# Substitutions in a minibinder against a DUF488 protein

The target is a DUF488 domain-containing protein from the Terrabacteria group.

Target sequence: MAHIQLKRVYTAAQREDGVRVLVDRLWPRGVVKGDGRVSCWLKEVAPTHELRRTFHRDHDFAAFARNYRTELSEREEAKEALRQLCALAKTVERVTLVFASKDEQHNNAVVLRNVLFKTCHL

Starting sequence of the 65-residue minibinder: QDSKPLLKIIGKILRNKLENSPPKDAERIMKDFYDQYSPHMDDPREKKKLKNMLKKAIKKKLKKR

The predicted pose of the binder on its target:
Amino acid sequence: MAHIQLKRVYTAAQREDGVRVLVDRLWPRGVVKGDGRVSCWLKEVAPTHELRRTFHRDHDFAAFARNYRTELSEREEAKEALRQLCALAKTVERVTLVFASKDEQHNNAVVLRNVLFKTCHL
Amino acid sequence: QDSKPLLKIIGKILRNKLENSPPKDAERIMKDFYDQYSPHMDDPREKKKLKNMLKKAIKKKLKKR
């Protein structure tokens, strides 16, 4: 999926990143608004606080991924945000989903990209 | 064709861009956004909605209060 890229939010913005969309529910510490690392904060697409807390407690990524996919399909706020992100991804050359987690393989952005691939016809 | 999701997210991007740019760049930013996004709107009414959104955002950026 070269069209949708994943990067930690702390990386310096590159031109090839296109639109850098923050998909965490909390604004990351140490990122100054307006320094170019975040083009758009789409917090409504992020996992709920409850789901994030559960994952931090049990470290069960498979359960997190299942529950996050359920939120994306059933919560009206998340469904609307997903439609917005899908429309953007169909319009621009590159969307980069940015996230704060140090674990680049087991995080919400990984799950979200897979959902976009399966549901958005990119 | 319903452009509401696209208009909503480009509005967020525009507001962020304007907040981080000097007022002298506002008109250029508006033109660049219109040129980038209007070709993806099939209906002239949707293009007008985009233009109106851009005008509103610029007016708000330049507001003196």

The site spans helix, strand and loop, with a largely nonpolar patch around target Val19, Cys40 and Leu88. The binder's first helix sets Ile9 and Ile13 on this patch, while its Lys12 forms a salt bridge with target Glu44. Its second helix meets target Thr91 and Val92. All structures and binding effects here are computed, not measured.

Each candidate carries substitutions in the parent, the best binder so far, and replaces it only if predicted to bind better.

1. With threonine in place of Asn16, leucine in place of Asn20 and leucine in place of His40, predicted binding goes down. The leucines add contacts with target Lys33 and Val92, but position 16 loses its hydrogen bond to the backbone of target Val38, and binder Tyr37 leaves target Thr91 and Val92. The losses apparently outweigh the gains.

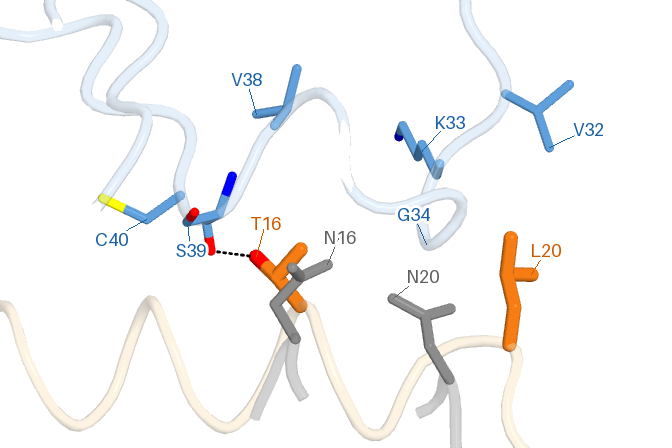
Threonine in place of Asn16 and leucine in place of Asn20 near target Lys33, Gly34, Val38 and Ser39, with old side chains gray, new ones orange and target residues blue. The close-ups each come from a single predicted structure, whose polar contacts are dashed; the text counts only contacts that most of the models share.

2. Phenylalanine in place of Leu6, serine in place of Lys8 and histidine in place of Lys12 render the binder far less potent in the prediction. No reliable bound arrangement emerges. Histidine, shorter and mostly neutral, is probably a poor replacement for the lysine paired with target Glu44.

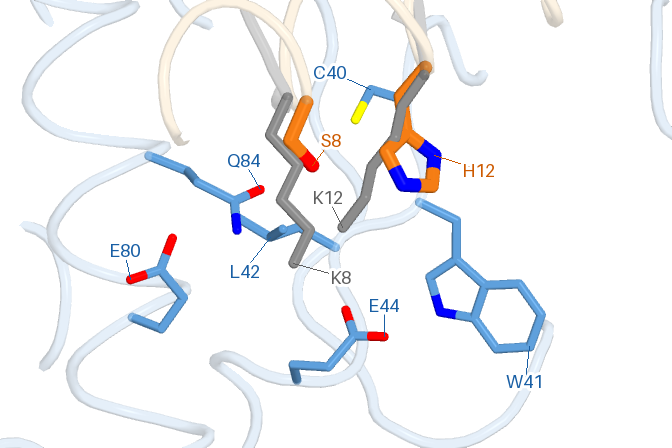
Histidine in place of Lys12 and serine in place of Lys8, overlaid on the parent's pose near target Glu44, Glu80 and Gln84.

3. Put simply, serine in place of Ile9, aspartate in place of Asn16 and arginine in place of Asn20 are predicted to make the binder stick far less tightly. Its placement becomes uncertain. Small, polar serine may be unable to cover target Cys40 and Leu88 as isoleucine does.

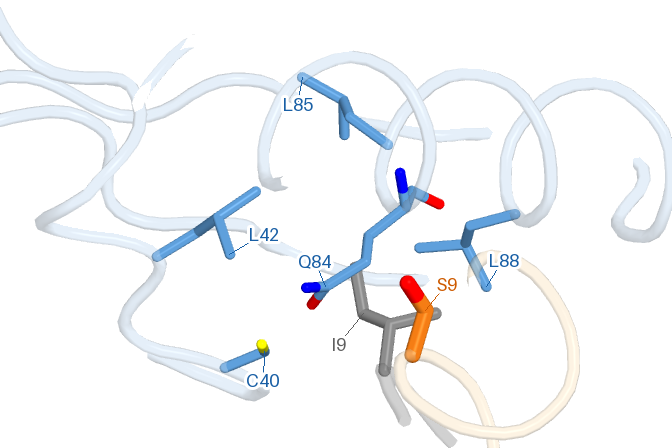
Serine in place of Ile9, overlaid on the parent's pose near target Cys40, Gln84 and Leu88.

4. With tyrosine in place of Lys8, valine in place of Lys12 and phenylalanine in place of His40, the modelled grip loosens sharply. There is no trustworthy complex to inspect, but valine cannot supply Lys12's salt bridge to target Glu44 or its hydrogen bond to target Gln84.

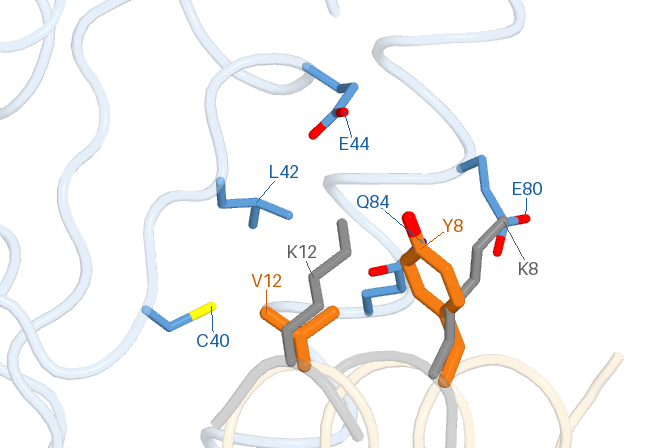
Valine in place of Lys12 and tyrosine in place of Lys8, overlaid on the parent's pose near target Glu44 and Gln84.

5. If you put valine in place of Ile9, glutamine in place of Lys12 and histidine in place of Asn16, computed binding drops steeply. Valine falls short of target Cys40, glutamine loses the links to target Glu44 and Gln84, and histidine gives up the hydrogen bond to target Ser39. These losses may add up along the first helix.

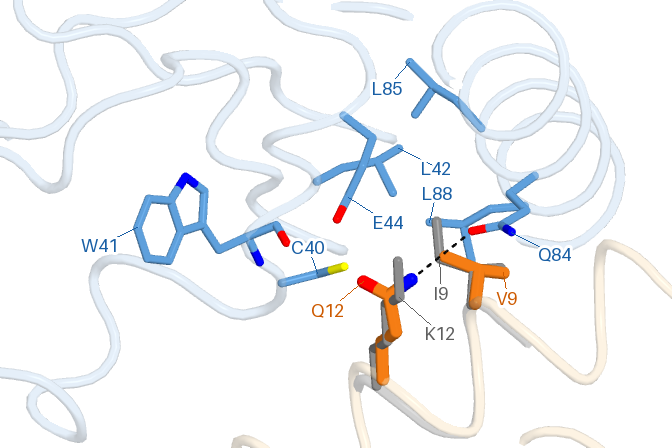
Glutamine in place of Lys12 and valine in place of Ile9, beside target Cys40, Glu44, Gln84 and Leu88.

6. Isoleucine in place of Leu6, arginine in place of Lys8 and proline in place of Ile9 leave predicted potency much lower. Ile6 gains target Leu88 and Arg8 pairs with target Glu44, but Pro9 loses target Cys40 and Leu88. Proline lacks a backbone amide hydrogen and may also distort the helix.

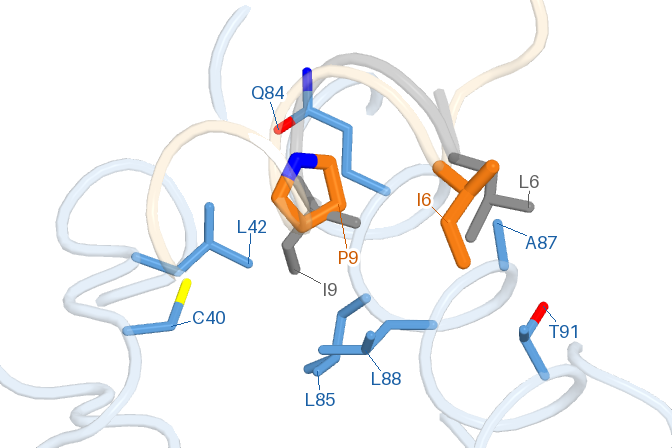
Proline in place of Ile9 and isoleucine in place of Leu6, beside target Gln84, Ala87 and Leu88.

7. Leucine in place of both Lys12 and His40 makes the modelled binder stick less tightly. Leu12 only grazes the target, without lysine's salt bridge or hydrogen bond. Leu40 stays against target Thr91, but binder Tyr37 loses its contacts, as in candidate 1. Either substitution could be responsible.

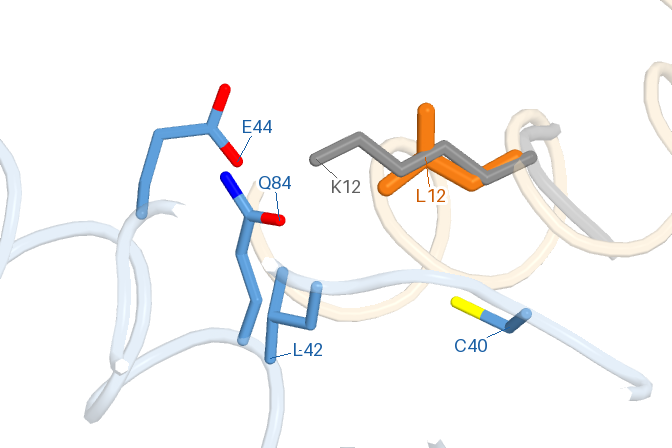
Leucine in place of Lys12, near target Cys40, Leu42, Glu44 and Gln84.

8. With phenylalanine in place of Asn16 and tyrosine in place of Gln36, the predicted grip neither tightens nor loosens appreciably. Phe16 trades hydrogen bonds to the target's backbone for ring packing against its loop residues Trp27, Lys33, Val38 and Ser39. Tyr36 settles on target Val92. Binder Ile9 and Lys12 lose target Cys40, however, perhaps offsetting the gains.

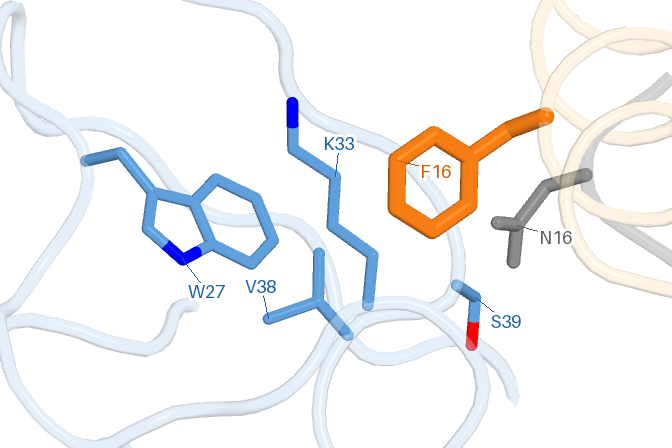
Phenylalanine in place of Asn16, with target Trp27, Lys33, Val38 and Ser39.

9. If you put lysine in place of Pro5, arginine in place of Lys8 and leucine in place of Ile9, predicted binding falls greatly. No dependable complex results. Lys5 would bring a positive charge near target Arg83, and leucine branches differently from isoleucine, so repulsion and poor fit are both possible.

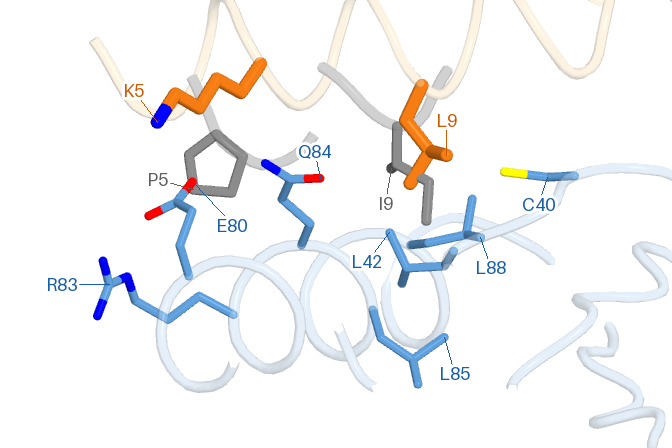
Leucine in place of Ile9 and lysine in place of Pro5, with target Arg83, Gln84 and Leu88.

10. Tyrosine in place of Leu6 and serine in place of Asn16 render the binder far less potent in the model. Tyr6 reaches target Leu88, while binder Ile13 loses that residue and target Val19, suggesting that the bulky ring displaces the helix. Ser16 merely brushes target Ser39, without asparagine's hydrogen bonds.

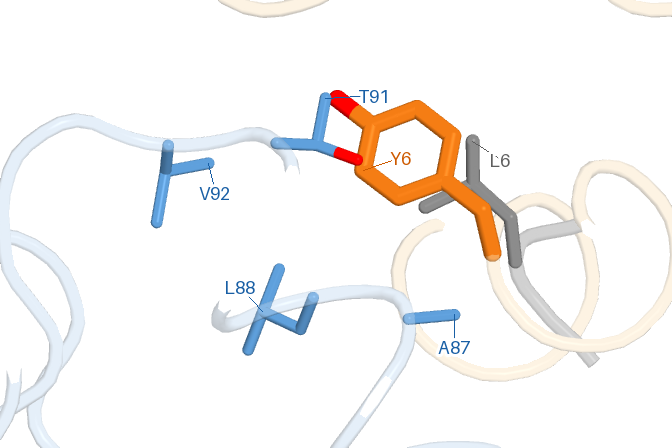
Tyrosine in place of Leu6, beside target Ala87, Leu88, Thr91 and Val92.

11. Aspartate in place of Pro5 and lysine in place of His40 are expected to leave the binder sticking about as before. Asp5 forms a salt bridge with target Arg83, binder Asp2 gains one with target Lys90, and Lys40 keeps the contact with target Thr91. Water competes for exposed charges, which may limit their benefit.

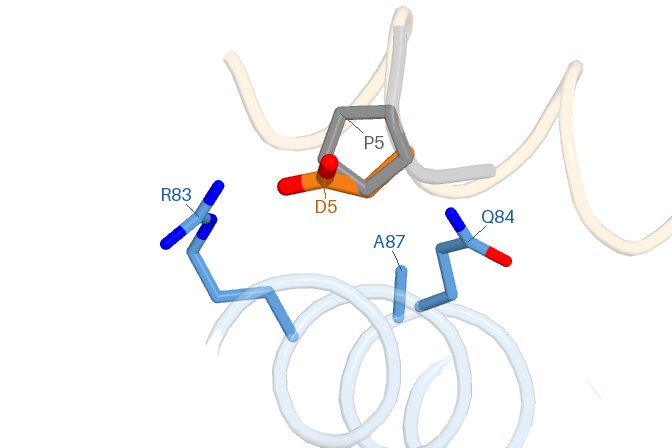
Aspartate in place of Pro5, beside target Arg83, Gln84 and Ala87.

12. With alanine in place of Leu6, methionine in place of Ile9 and glutamate in place of Ile13, the computed grip loosens greatly. The binder cannot be placed with confidence. Alanine shrinks its nonpolar face, and glutamate would bring charge against target Val19 and Leu88, both plausible costs.

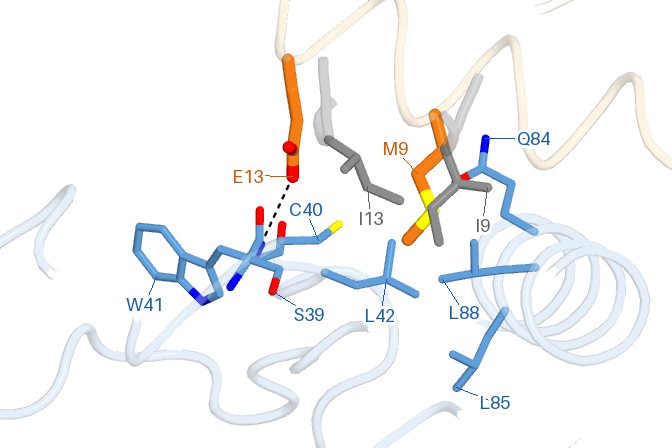
Methionine in place of Ile9 and glutamate in place of Ile13, with target Cys40, Leu42 and Leu88.

13. If you put aspartate in place of Pro5, phenylalanine in place of Asn16 and tyrosine in place of Gln36, predicted binding goes up. Binder Asp5 and Asp2 pair with target Arg83 and Lys90, Phe16 lies against target Trp27, Lys33, Val38 and Ser39, and Tyr36 makes only glancing contact. These substitutions made little difference in candidates 8 and 11, so small gains at separate points along the first helix may be accumulating. This candidate becomes the parent, carrying all three forward.

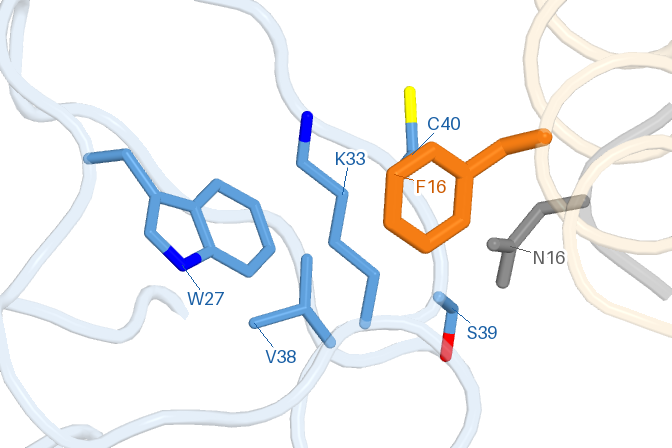
Phenylalanine in place of Asn16, near target Trp27, Lys33, Val38, Ser39 and Cys40.

14. Glutamine in place of Asp2 and serine in place of Lys8 leave predicted potency about the same. Salt bridges to target Lys90 and Glu80 disappear, while Gln2 rests on target Ala87 and Ser8 still meets target Gln84. Those bridges seem dispensable. The parent stays.

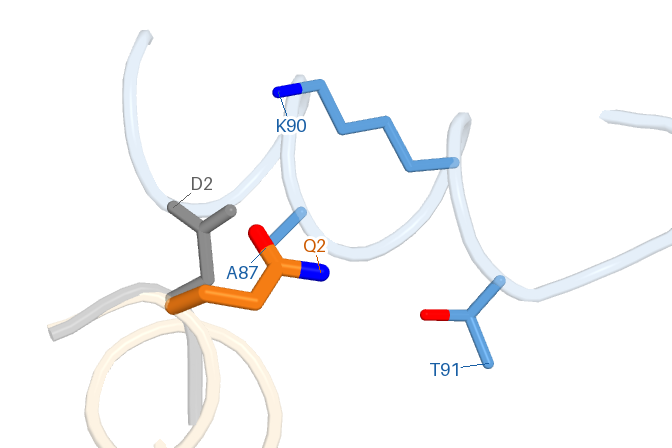
Glutamine in place of Asp2, beside target Ala87, Lys90 and Thr91.

15. Put simply, methionine in place of Leu6, lysine in place of Phe16 and histidine in place of Asn20 make the modelled binder stick far less tightly. No convincing bound structure appears. Lys16 removes the ring and would put positive charge near target Lys33, which may contribute.

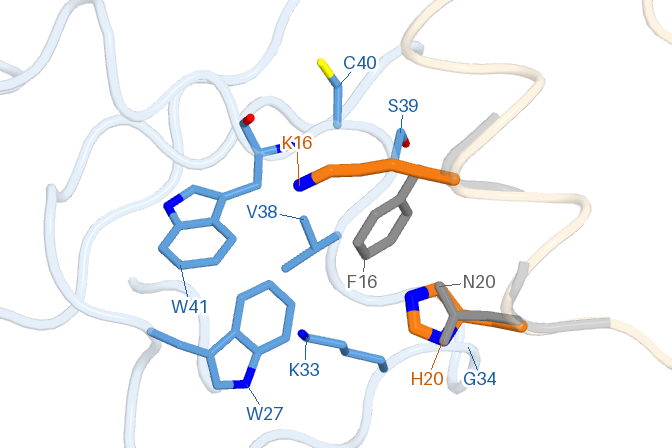
Lysine in place of Phe16 and histidine in place of Asn20, overlaid on the parent's pose near target Trp27, Lys33 and Gly34.

16. With alanine in place of both Ile9 and Phe16, and lysine in place of His40, the predicted grip loosens sharply. Ala9 cannot reach target Leu88, and Ala16 only skims target Ser39. Since candidate 11 tolerates Lys40, the two shortened side chains are the likelier cause.

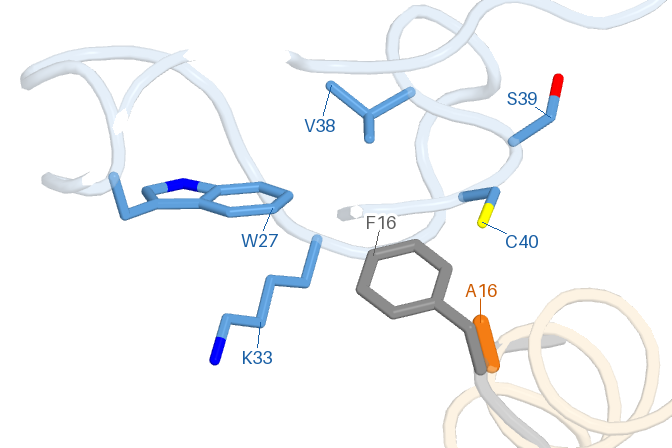
Alanine in place of Phe16, near target Trp27, Lys33, Val38 and Ser39.

17. If you put leucine in place of Ile9, tyrosine in place of Lys12 and histidine in place of Tyr36, computed binding drops steeply. Leu9 retains target Gln84 and Leu88, and position 36 remains marginal. The clearest loss is at position 12, where tyrosine bonds with neither Glu44 nor Gln84 of the target.

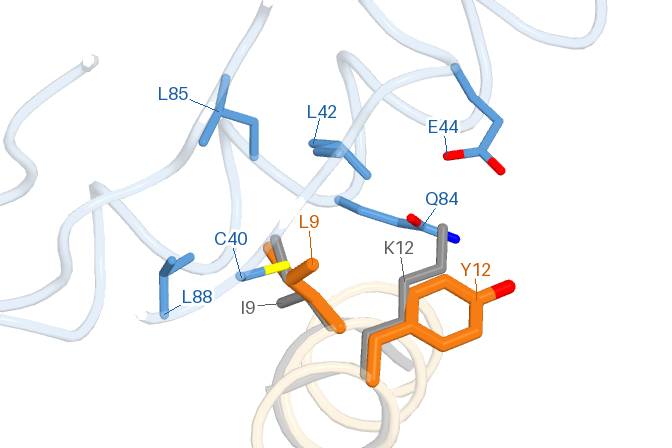
Leucine in place of Ile9 and tyrosine in place of Lys12, near target Glu44, Gln84 and Leu88.

18. Phenylalanine in place of Leu14 and lysine in place of His40 render the binder more potent in the prediction. Position 14 has no lasting target contact before or after. Lys40 stays against target Thr91 but loses histidine's hydrogen bond to its backbone. Binder Asn20 gains target Gly34, while binder Tyr37 loses target Val92. These contacts do not explain the gain, though Phe14 might improve packing within the binder. Both substitutions are kept.

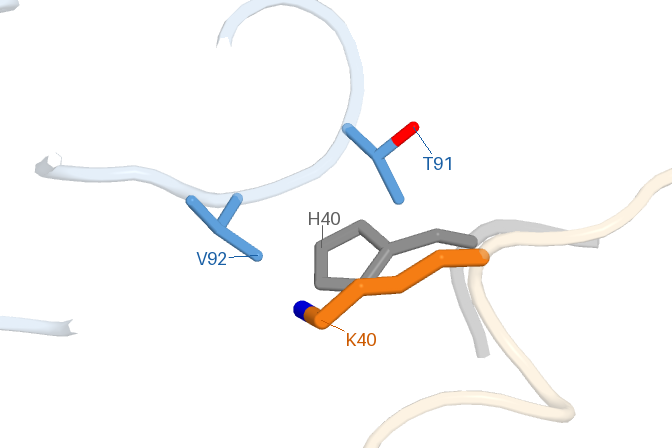
Lysine in place of His40, beside target Thr91 and Val92.

Candidate 18 is the best design overall, with a confidently modelled interface and better predicted binding than the start. Its new residues are Asp5, Phe14, Phe16, Tyr36 and Lys40.

Final sequence: QDSKDLLKIIGKIFRFKLENSPPKDAERIMKDFYDYYSPKMDDPREKKKLKNMLKKAIKKKLKKR

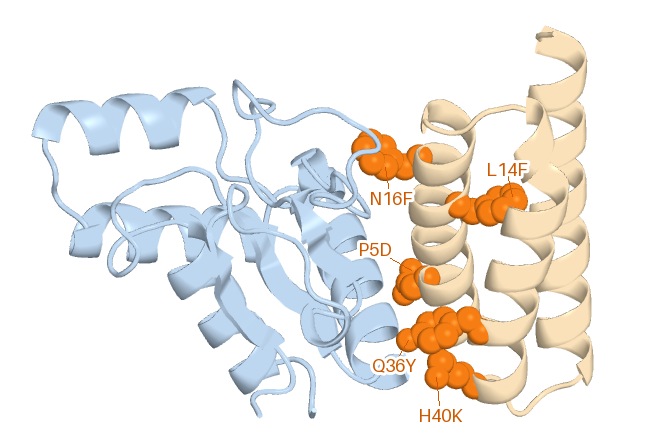
The final complex, with the target pale blue, the binder pale orange and side chains that differ from the start as orange spheres.

Against this target, the predictions favor a first helix with Leu6, Ile9 and Ile13 covering target Cys40, Leu42, Ala87, Leu88 and Thr91, and a long, positive Lys12 reaching target Glu44 and Gln84. Every candidate altering any of these binder positions fares worse, although none tests a substitution alone.

The predictions also favor a combination of aromatic Phe16 against the target loop residues around Trp27 and Val38, acidic Asp5 opposite target Arg83, and Tyr36 beside target Val92. Phe14 and Lys40 help as a pair, for unclear reasons, while binder positions 2 and 8 can accept neutral polar residues.

The changes to avoid, by the same predictions, are shrinking or charging the binder's nonpolar face, putting proline at position 9 or a bulky ring at position 6, removing the charge at position 12, and placing a small or charged side chain at position 16.